Changes to a nanobody designed against TnpV

The target is the TnpV protein from Bacillota.

Target sequence: MELNFIKCGDYYVPDIKLKETNIRLGKWGRMRKEYLRLAQPITFSEMVLSETLYEHCAEIEETAKKRLEIIIPQLAKAYGVTEQLKAENQIEWVRQMNACVAQAEETIKGELIYC

Starting nanobody, numbered sequentially along the chain: EVQLVESGGGVVQPGGSLRLSCAASGFTFSIKGMYWYRQAAGIERELIASILASGSAKYVDSVKGRFTISRDNSENTMYLQMNSLRAEDTGLYYCTAFAASFSGGRVRSDEYWGQGTLVTVSS

Folding the sequences together gives this model.
């Protein structure tokens, strides 16, 4: 097996471990991994060498999904994005729901990803 | 330690104005979405306004056009400018944020609240 390395800040890490973890993570876990690689390279390298990177990013993925399931309905309720609105104005319901999802995802980025 | 401290509440006549502040510490403020809630006596807390890290704001219908949420990332502070106050705006006003902790290989997300600042609108 040929080991390839990629540069992560001032450090090099094995490329094969990074490729494997990308395949098994969803978008939130991959986003967390990329943030660590670019913004916190010492922490990233420590997690790769201690073999805890996948576990961390998978936990972030699971937590982000659970949080979105809570936040999106809360925002929808607060901003009046209801079944009644959907029945009365489906185009506006879609616009408002997309805004709720976008807001929830930005909240998740600050809460779980970029910290 | 995450801390949120609201201030600026007081007694004001209908039609008056107040500016609330939420001073934050214990997390990177510039990347957080922040929220204002209020609670009238005997009623559940309700979301009234939110502001993304980008500064993009959203309001519930009952305050739209009268309240303005803003943030100052250099001071780690969120604001709520409240104009044209009405009796129904009376209540405790809270700011909130979520922060993650990474203890024991576990990820937790906890919601943090301030103590609240009281706004009373009476003639």
């Amino acid at each position: 097996m040929e080991l390839n390395f990629i540069k992560c800040g001032d450090y090099y890490v094995p490329d094969i471990k990074l490729k494997e973890t990308n395949i098994r993570l969803g978008k939130w876990g991959r986003m967390r991994k990329e943030y660590l690689r670019l913004a916190q390279p010492i922490t990233f390298s420590e997690m790769v060498l201690s073999e805890t990177l996948y576990e961390h990013c998978a936990e972030i993925e699971e937590t982000a999904k659970k949080r979105l399931e809570i936040i999106i309905p809360q925002l929808a309720k607060a901003y009046g994005v209801t079944e009644q609105l959907k029945a009365e104005n489906q185009i506006e319901w879609v616009r408002q729901m997309n805004a709720c999802v976008a807001q929830a995802e930005e909240t998740i980025k600050g809460e779980l990803i970029y910290c | 330690e995450v801390q949120l401290v609201e201030s600026g509440g007081g007694v004001v006549q209908p039609g008056g104005s107040l500016r609330l502040s939420c001073a934050a510490s214990g997390f990177t403020f510039s990347i957080k979405g922040m929220y204002w809630y209020r609670q009238a006596a005997g009623i559940e807390r309700e979301l009234i306004a939110s502001i993304l890290a980008s500064g993009s704001a959203k309001y519930v219908d009952s305050v739209k056009g009268r309240f303005t949420i803003s943030r100052d990332n250099s001071e780690n502070t969120m604001y709520l400018q409240m104009n044209s106050l009405r009796a129904e705006d009376t209540g405790l006003y809270y700011c909130t944020a979520f922060a993650a902790s990474f203890s024991g290989g576990r990820v937790r997300s906890d919601e943090y609240w301030g103590q609240g600042t009281l706004v009373t609108v009476s003639s």

All structures and binding effects here are computed predictions, and experiments might show something different.

1. What happens when S109A removes a hydroxyl from the binder's CDR3? Result: The change is computed to be unfavorable. S109 lies against target E111 and hydrogen bonds to it, whereas alanine only grazes target T63. Binder F102 gains a contact with target R32, but this apparently does not make up for the lost bond to the carboxylate. The starting design remains the parent sequence.

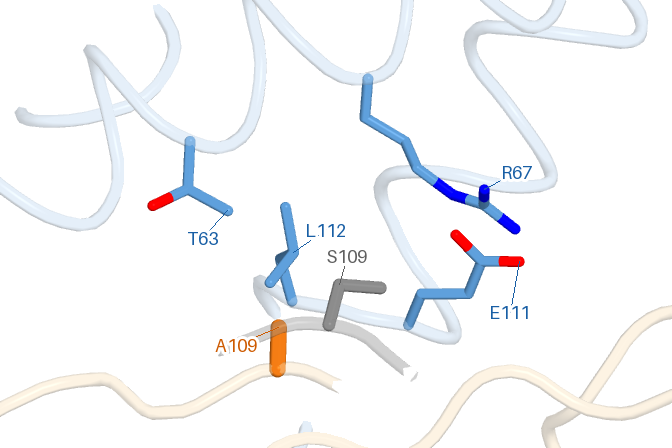
S109A, with the old side chain in gray, the new one in orange, and target T63, R67, E111 and L112 in blue. Throughout, dashed lines are the polar contacts of just the one model drawn; a bond that most other predictions lack is treated as absent in the text.

2. How does the binder fare with R106N, also in CDR3? Result: This mutant is computed to be unfavorable and is set aside. R106 forms a salt bridge with target E59, which the shorter, neutral asparagine hardly reaches, and binder I31 also loses its contact with target G110. Giving up a direct polar interaction with E59 is the likely cost.

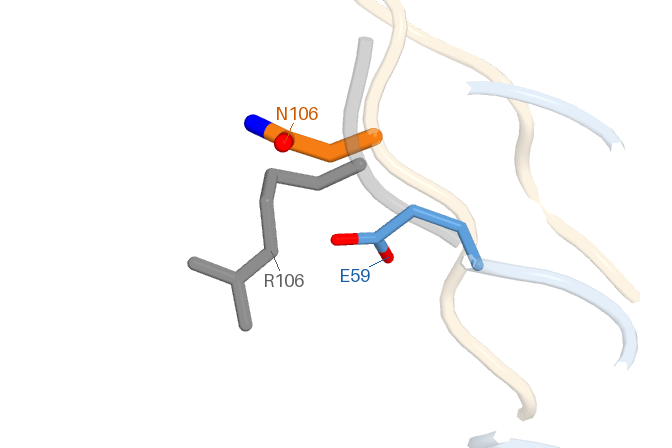
R106N beside target E59.

3. What do G105H, R106H and V107Y do together in CDR3? Result: The combination is computed to be strongly unfavorable. In the parent sequence, G105 brushes target E59, R106 pairs with its charge, and V107 rests against target E59, I60 and T63. The mutant cannot be placed reliably on the target. Three consecutive rings may fit this surface poorly, but their separate effects are unknown, and none is kept.

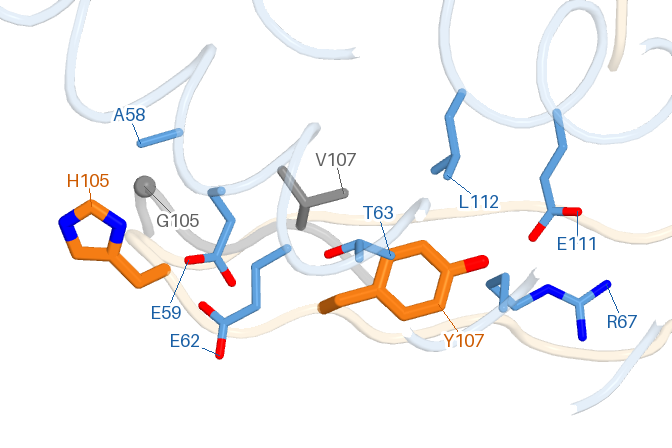
V107Y and G105H, overlaid on the parent's pose, with target residues including E59, E62 and T63.

4. What is the effect of V107S alone? Result: It is computed to be strongly unfavorable. The binder's valine fits against target I60, T63 and E59, while the serine mutant has no dependable binding pose. Serine is smaller and more polar, which suggests that this part of the target helix needs the nonpolar surface valine supplies.

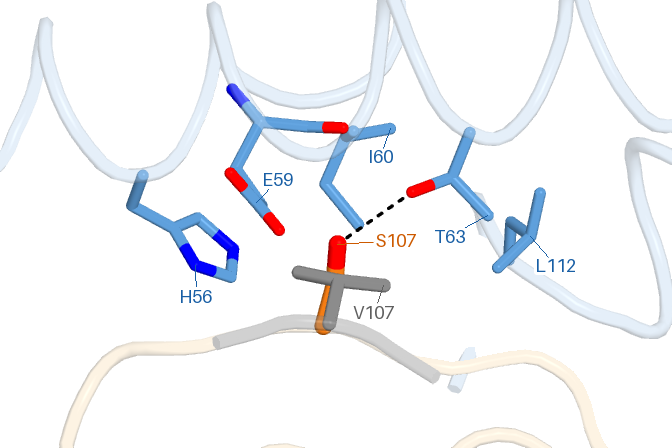
V107S among target H56, E59, I60, T63 and L112.

5. What if A100F puts an aromatic ring into CDR3? Result: The computed effect is strongly unfavorable. Binder A100 makes only glancing contact with target E111 and L112, and with phenylalanine there the complex becomes uncertain. A light contact need not mean there is room to fill: the ring may crowd the target or disturb the loop.

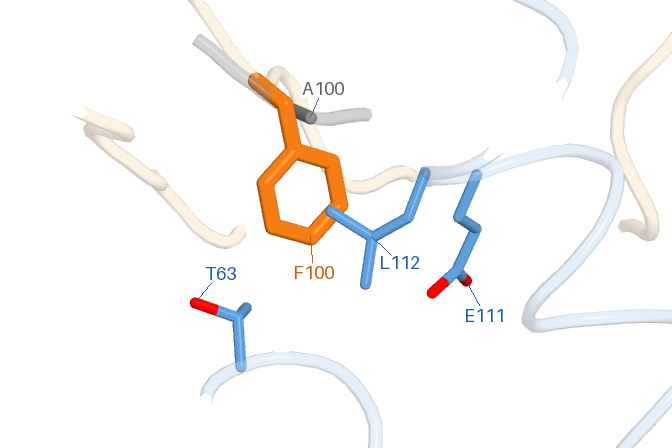
A100F near target T63, E111 and L112.

6. How does K58N in CDR2 combine with A100R and F102R in CDR3? Result: Together they are computed to be strongly unfavorable. In the parent sequence, K58 leans on target Y79 and hydrogen bonds to target Q96, A100 skims target E111 and L112, and F102 sits against target H56, I60 and C115. No reliable pose emerges for the mutant. Two long, charged side chains may suit this partly nonpolar surface badly, though no single change can be blamed.

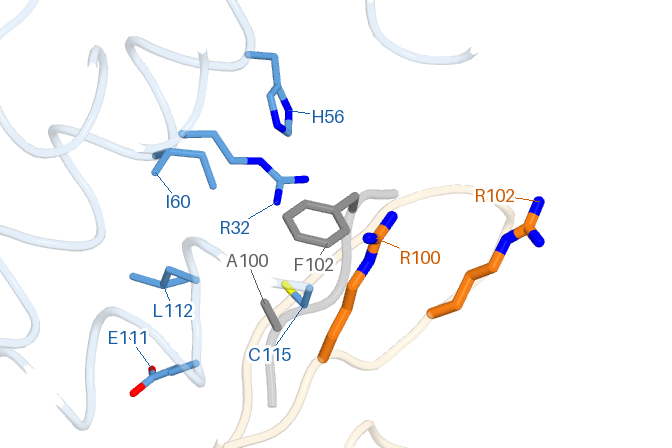
A100R and F102R, overlaid on the parent's pose, with target R32, H56, I60, E111, L112 and C115.

7. What comes of Y59F in CDR2 with F98R and S109W in CDR3? Result: This set is computed to be strongly unfavorable. Before the changes, binder Y59 lightly touches target Y79, binder F98 lies against target R67 and E111, and binder S109 hydrogen bonds to that same glutamate. Afterward the binder's position is uncertain. A positive charge beside target R67 and a bulky ring replacing serine are both plausible causes, and this mutant does not separate them.

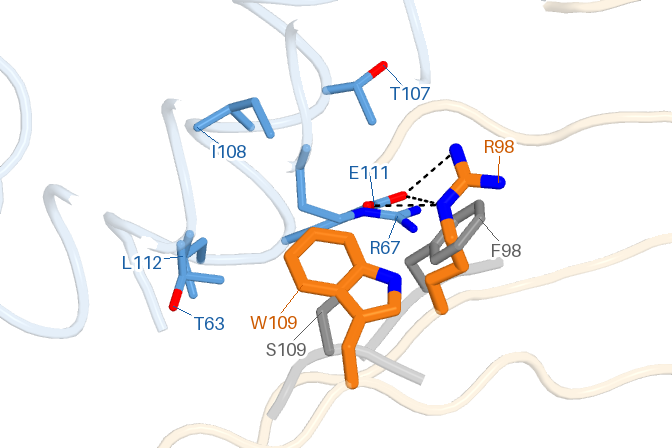
S109W and F98R with target residues including R67, E111 and L112.

8. What does F102E do by itself? Result: The change is computed to be strongly unfavorable. The binder's phenylalanine covers target H56, I60 and C115, while the glutamate mutant yields no trustworthy pose. A carboxylate is costly to take out of water, so it is probably a poor match for the patch around the isoleucine and cysteine.

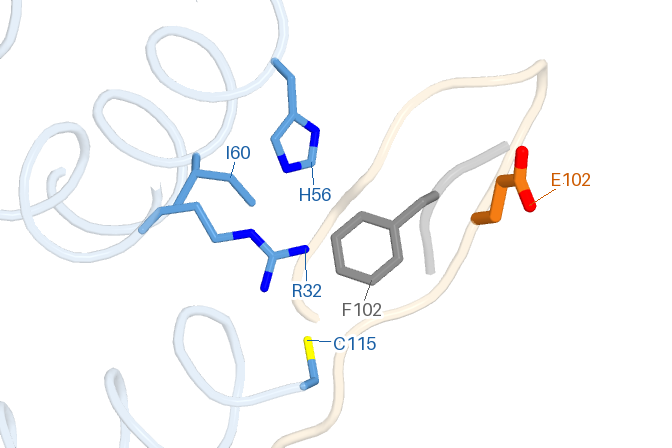
F102E facing target R32, H56, I60 and C115.

9. What happens when G33A in CDR1 accompanies K58N and F102R? Result: The three are computed to be strongly unfavorable. Binder A33 meets target T107, where glycine has no steady contact, and binder N58 stays against target Y79 while its hydrogen bond moves from target Q96 to Q103. Binder R102 only grazes target H56, giving up the ring's contacts with I60 and C115. Elsewhere, binder S109 gains a hydrogen bond to target R67 and binder V107 leaves target T63. Poorer CDR3 packing may outweigh the gains, although no change is isolated here.

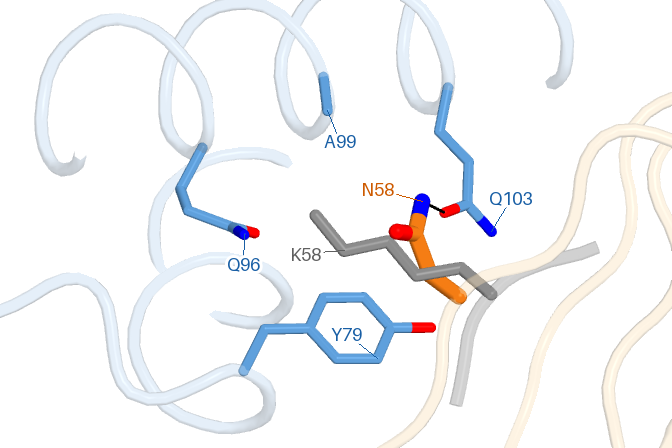
K58N with target Y79, Q96, A99 and Q103.

10. How does CDR3 respond to V107Q? Result: This mutant is computed to be strongly unfavorable. It has no reliable pose to compare with valine's fit against target E59, I60 and T63. Since both the small serine and the longer glutamine fare badly, the position appears to call for a compact, nonpolar side chain.

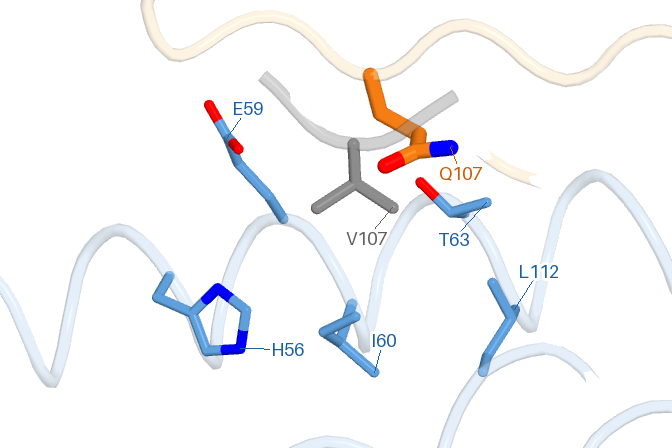
V107Q among target H56, E59, I60, T63 and L112.

11. What is the effect of R106T? Result: It is computed to be unfavorable, so the parent sequence is still the starting design. The binder's salt bridge to target E59 gives way to a faint contact. Threonine can form hydrogen bonds, but like asparagine it seems too short to engage the glutamate from here.

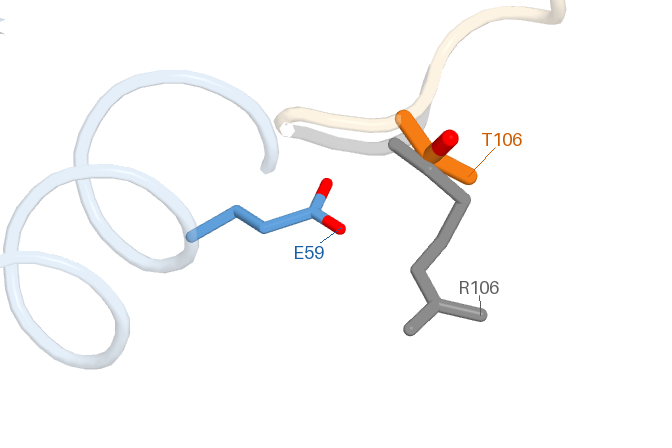
R106T beside target E59.

12. What follows from I31P in CDR1 with F102S and D110E in CDR3? Result: The combination is computed to be favorable and becomes the parent sequence. Binder P31 gives up isoleucine's contacts with target G110 and Y114. Binder S102 trades the ring's packing against target H56, I60 and C115 for a backbone hydrogen bond to target R32, and binder position 110 has no steady contact before or after. The pose also shifts: binder K32 loses its packing and hydrogen bond at target G110 and settles against target E111, while binder Y35 switches its hydrogen bonding from target T107 to R67 and E111. The gain may come from this new seating, but it cannot be credited to any one change.

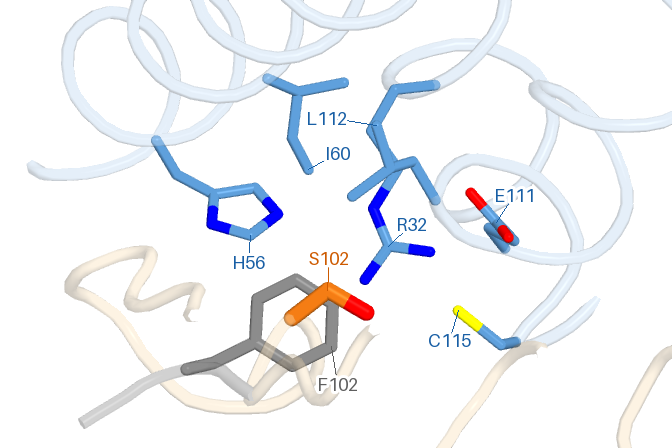
F102S with target R32, H56, I60, E111, L112 and C115.

13. What if F98Y adds a hydroxyl to this CDR3 ring? Result: The change is computed to be unfavorable, and F98 stays. Both rings lie against target R67, E111 and L112, so the contacts do not explain the difference. One possibility is that the hydroxyl is partly buried without a bonding partner.

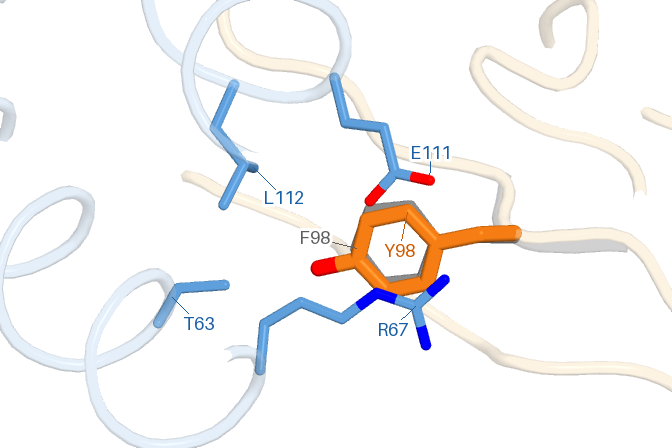
F98Y with target T63, R67, E111 and L112.

14. How does the binder fare with S102W in CDR3? Result: This mutant is computed to be favorable and is carried forward as the parent sequence. In place of serine's backbone hydrogen bond to target R32, tryptophan spreads across target R32, H56, I60, L112 and C115. It recovers the patch that phenylalanine occupies in the starting design and extends beyond it. The broad, uncharged ring probably helps by burying nonpolar surface, which also fits the poor showing of glutamate here.

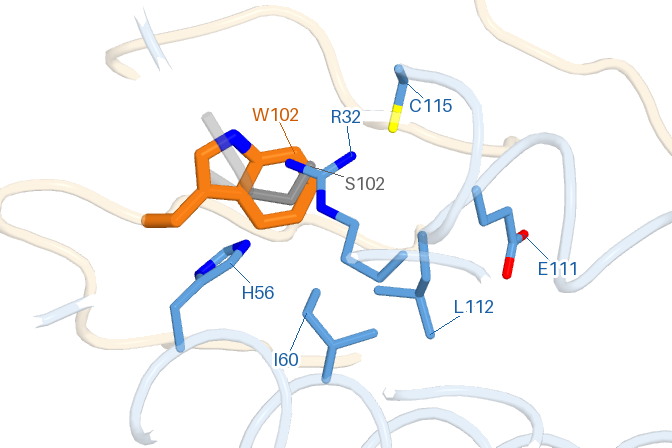
S102W with target R32, H56, I60, E111, L112 and C115.

15. What happens when G33N adds a side chain in CDR1? Result: The computed effect is strongly unfavorable. Binder G33 just touches target E111, and the asparagine mutant cannot be positioned with confidence. There may be little room at this spot, or the loop may depend on a backbone shape that glycine adopts most easily.

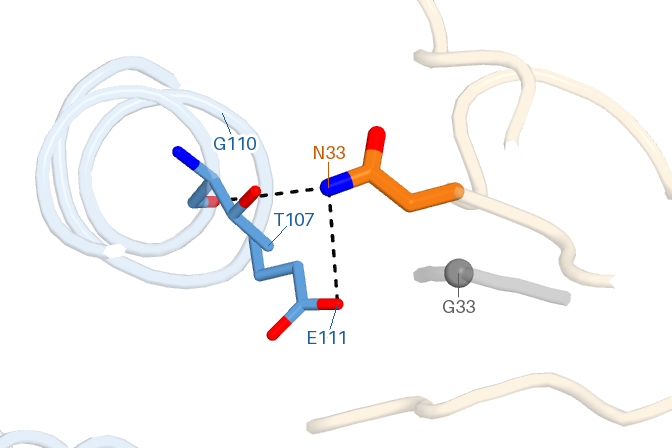
G33N near target T107, G110 and E111.

16. What does R106H do on its own? Result: It is computed to be about neutral, and the parent sequence keeps arginine. In the current pose, binder R106 lies against target E55 and E59 and forms salt bridges with both, while histidine hydrogen bonds to E59. A direct polar bond to E59 may therefore be enough, something asparagine and threonine do not provide in the earlier pose.

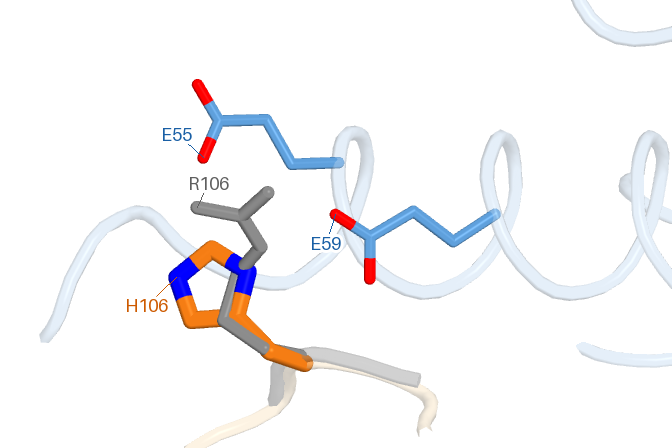
R106H beside target E55 and E59.

17. What is the effect of K32R, which exchanges one basic CDR1 residue for another? Result: The change is computed to be strongly unfavorable. The lysine rests against target E111, whereas the arginine only skims target G110 and E111. Binder R45 and G105 also lose their backbone hydrogen bonds to target K77 and H56, respectively, and binder L52 parts from target G110. Such scattered losses suggest that the larger guanidinium group unsettles the whole binder despite preserving the charge.

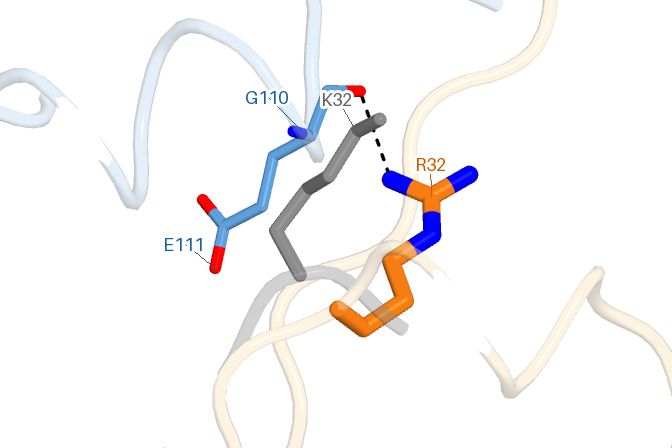
K32R with target G110 and E111, the parent binder overlaid on the mutant's pose.

18. How does CDR1 respond to G33R? Result: This mutant is computed to be strongly unfavorable. Binder G33 lightly contacts target E111, a possible partner for a positive charge, yet the arginine mutant has no credible pose. Taken with G33N, this suggests that space or backbone shape matters more here than pairing charges.

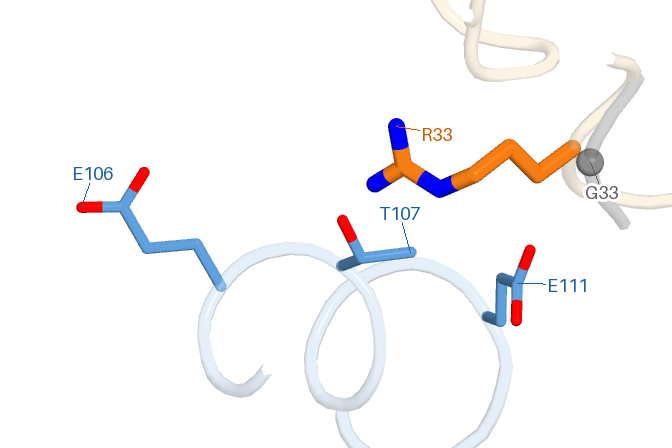
G33R, overlaid on the parent's pose, with target E106, T107 and E111.

19. What comes of Y35D in CDR1? Result: The change is computed to be roughly neutral and is not kept. Binder Y35 hydrogen bonds to target R67 and E111, while aspartate makes no steady contact, and binder D61 also loses touch with target Y79. The contacts do not explain why this costs so little. Perhaps the tyrosine's bonds offer little more than the same groups get from water.

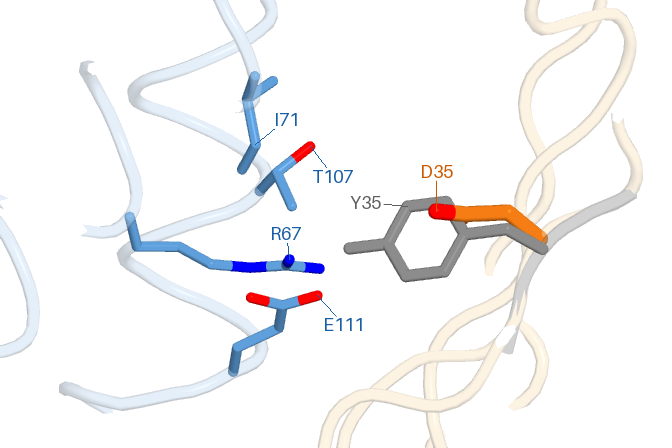
Y35D with target R67, I71, T107 and E111.

The best design overall is mutant 14, which differs from the start by I31P, F102W and D110E. It is computed to be far more favorable than the starting nanobody, and its interface is predicted with confidence.

Final sequence: EVQLVESGGGVVQPGGSLRLSCAASGFTFSPKGMYWYRQAAGIERELIASILASGSAKYVDSVKGRFTISRDNSENTMYLQMNSLRAEDTGLYYCTAFAASWSGGRVRSEEYWGQGTLVTVSS

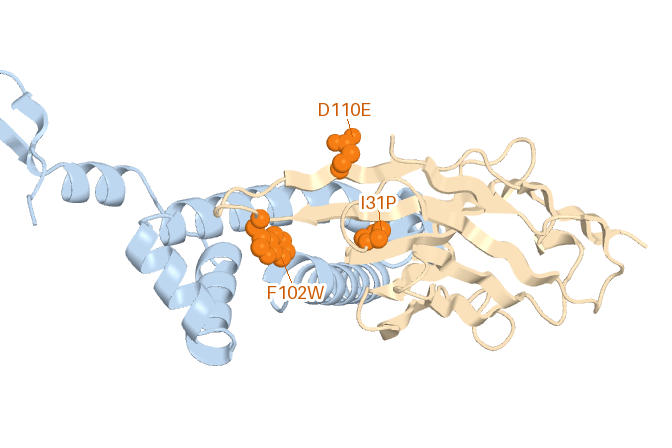
The whole final complex, with the target in pale blue, the binder in pale orange, and the side chains that differ from the start as orange spheres.

What does this target want from a binder? The predictions favor a CDR3 that covers the target's nonpolar surface and bonds to the acidic residues beside it. That means a broad aromatic ring at binder position 102, where tryptophan spans target R32, H56, I60, L112 and C115. It also means a compact valine at binder 107 against target E59 and I60, and phenylalanine at binder 98 against target R67, E111 and L112. Binder 106 does best with a side chain that bonds to target E59, either arginine or histidine. In CDR1, the predictions favor lysine at 32 and glycine at 33, both next to target E111, while the tyrosine at binder 35 appears replaceable.

Other contacts round out the modelled interface, though none is tested by a single change. Binder E44, K58 and E111 form salt bridges with target K77, E106 and R67, respectively, and binder framework residues Y37, L47, V60 and D61 line the target helix from Q74 to Y79.

On the binder, the predictions disfavor serine or glutamine at 107, glutamate at 102, short polar residues at 106, and added bulk at 33 or 100. They also disfavor K32R, F98Y and, in the starting pose, S109A, so even chemically similar replacements call for caution around target E111.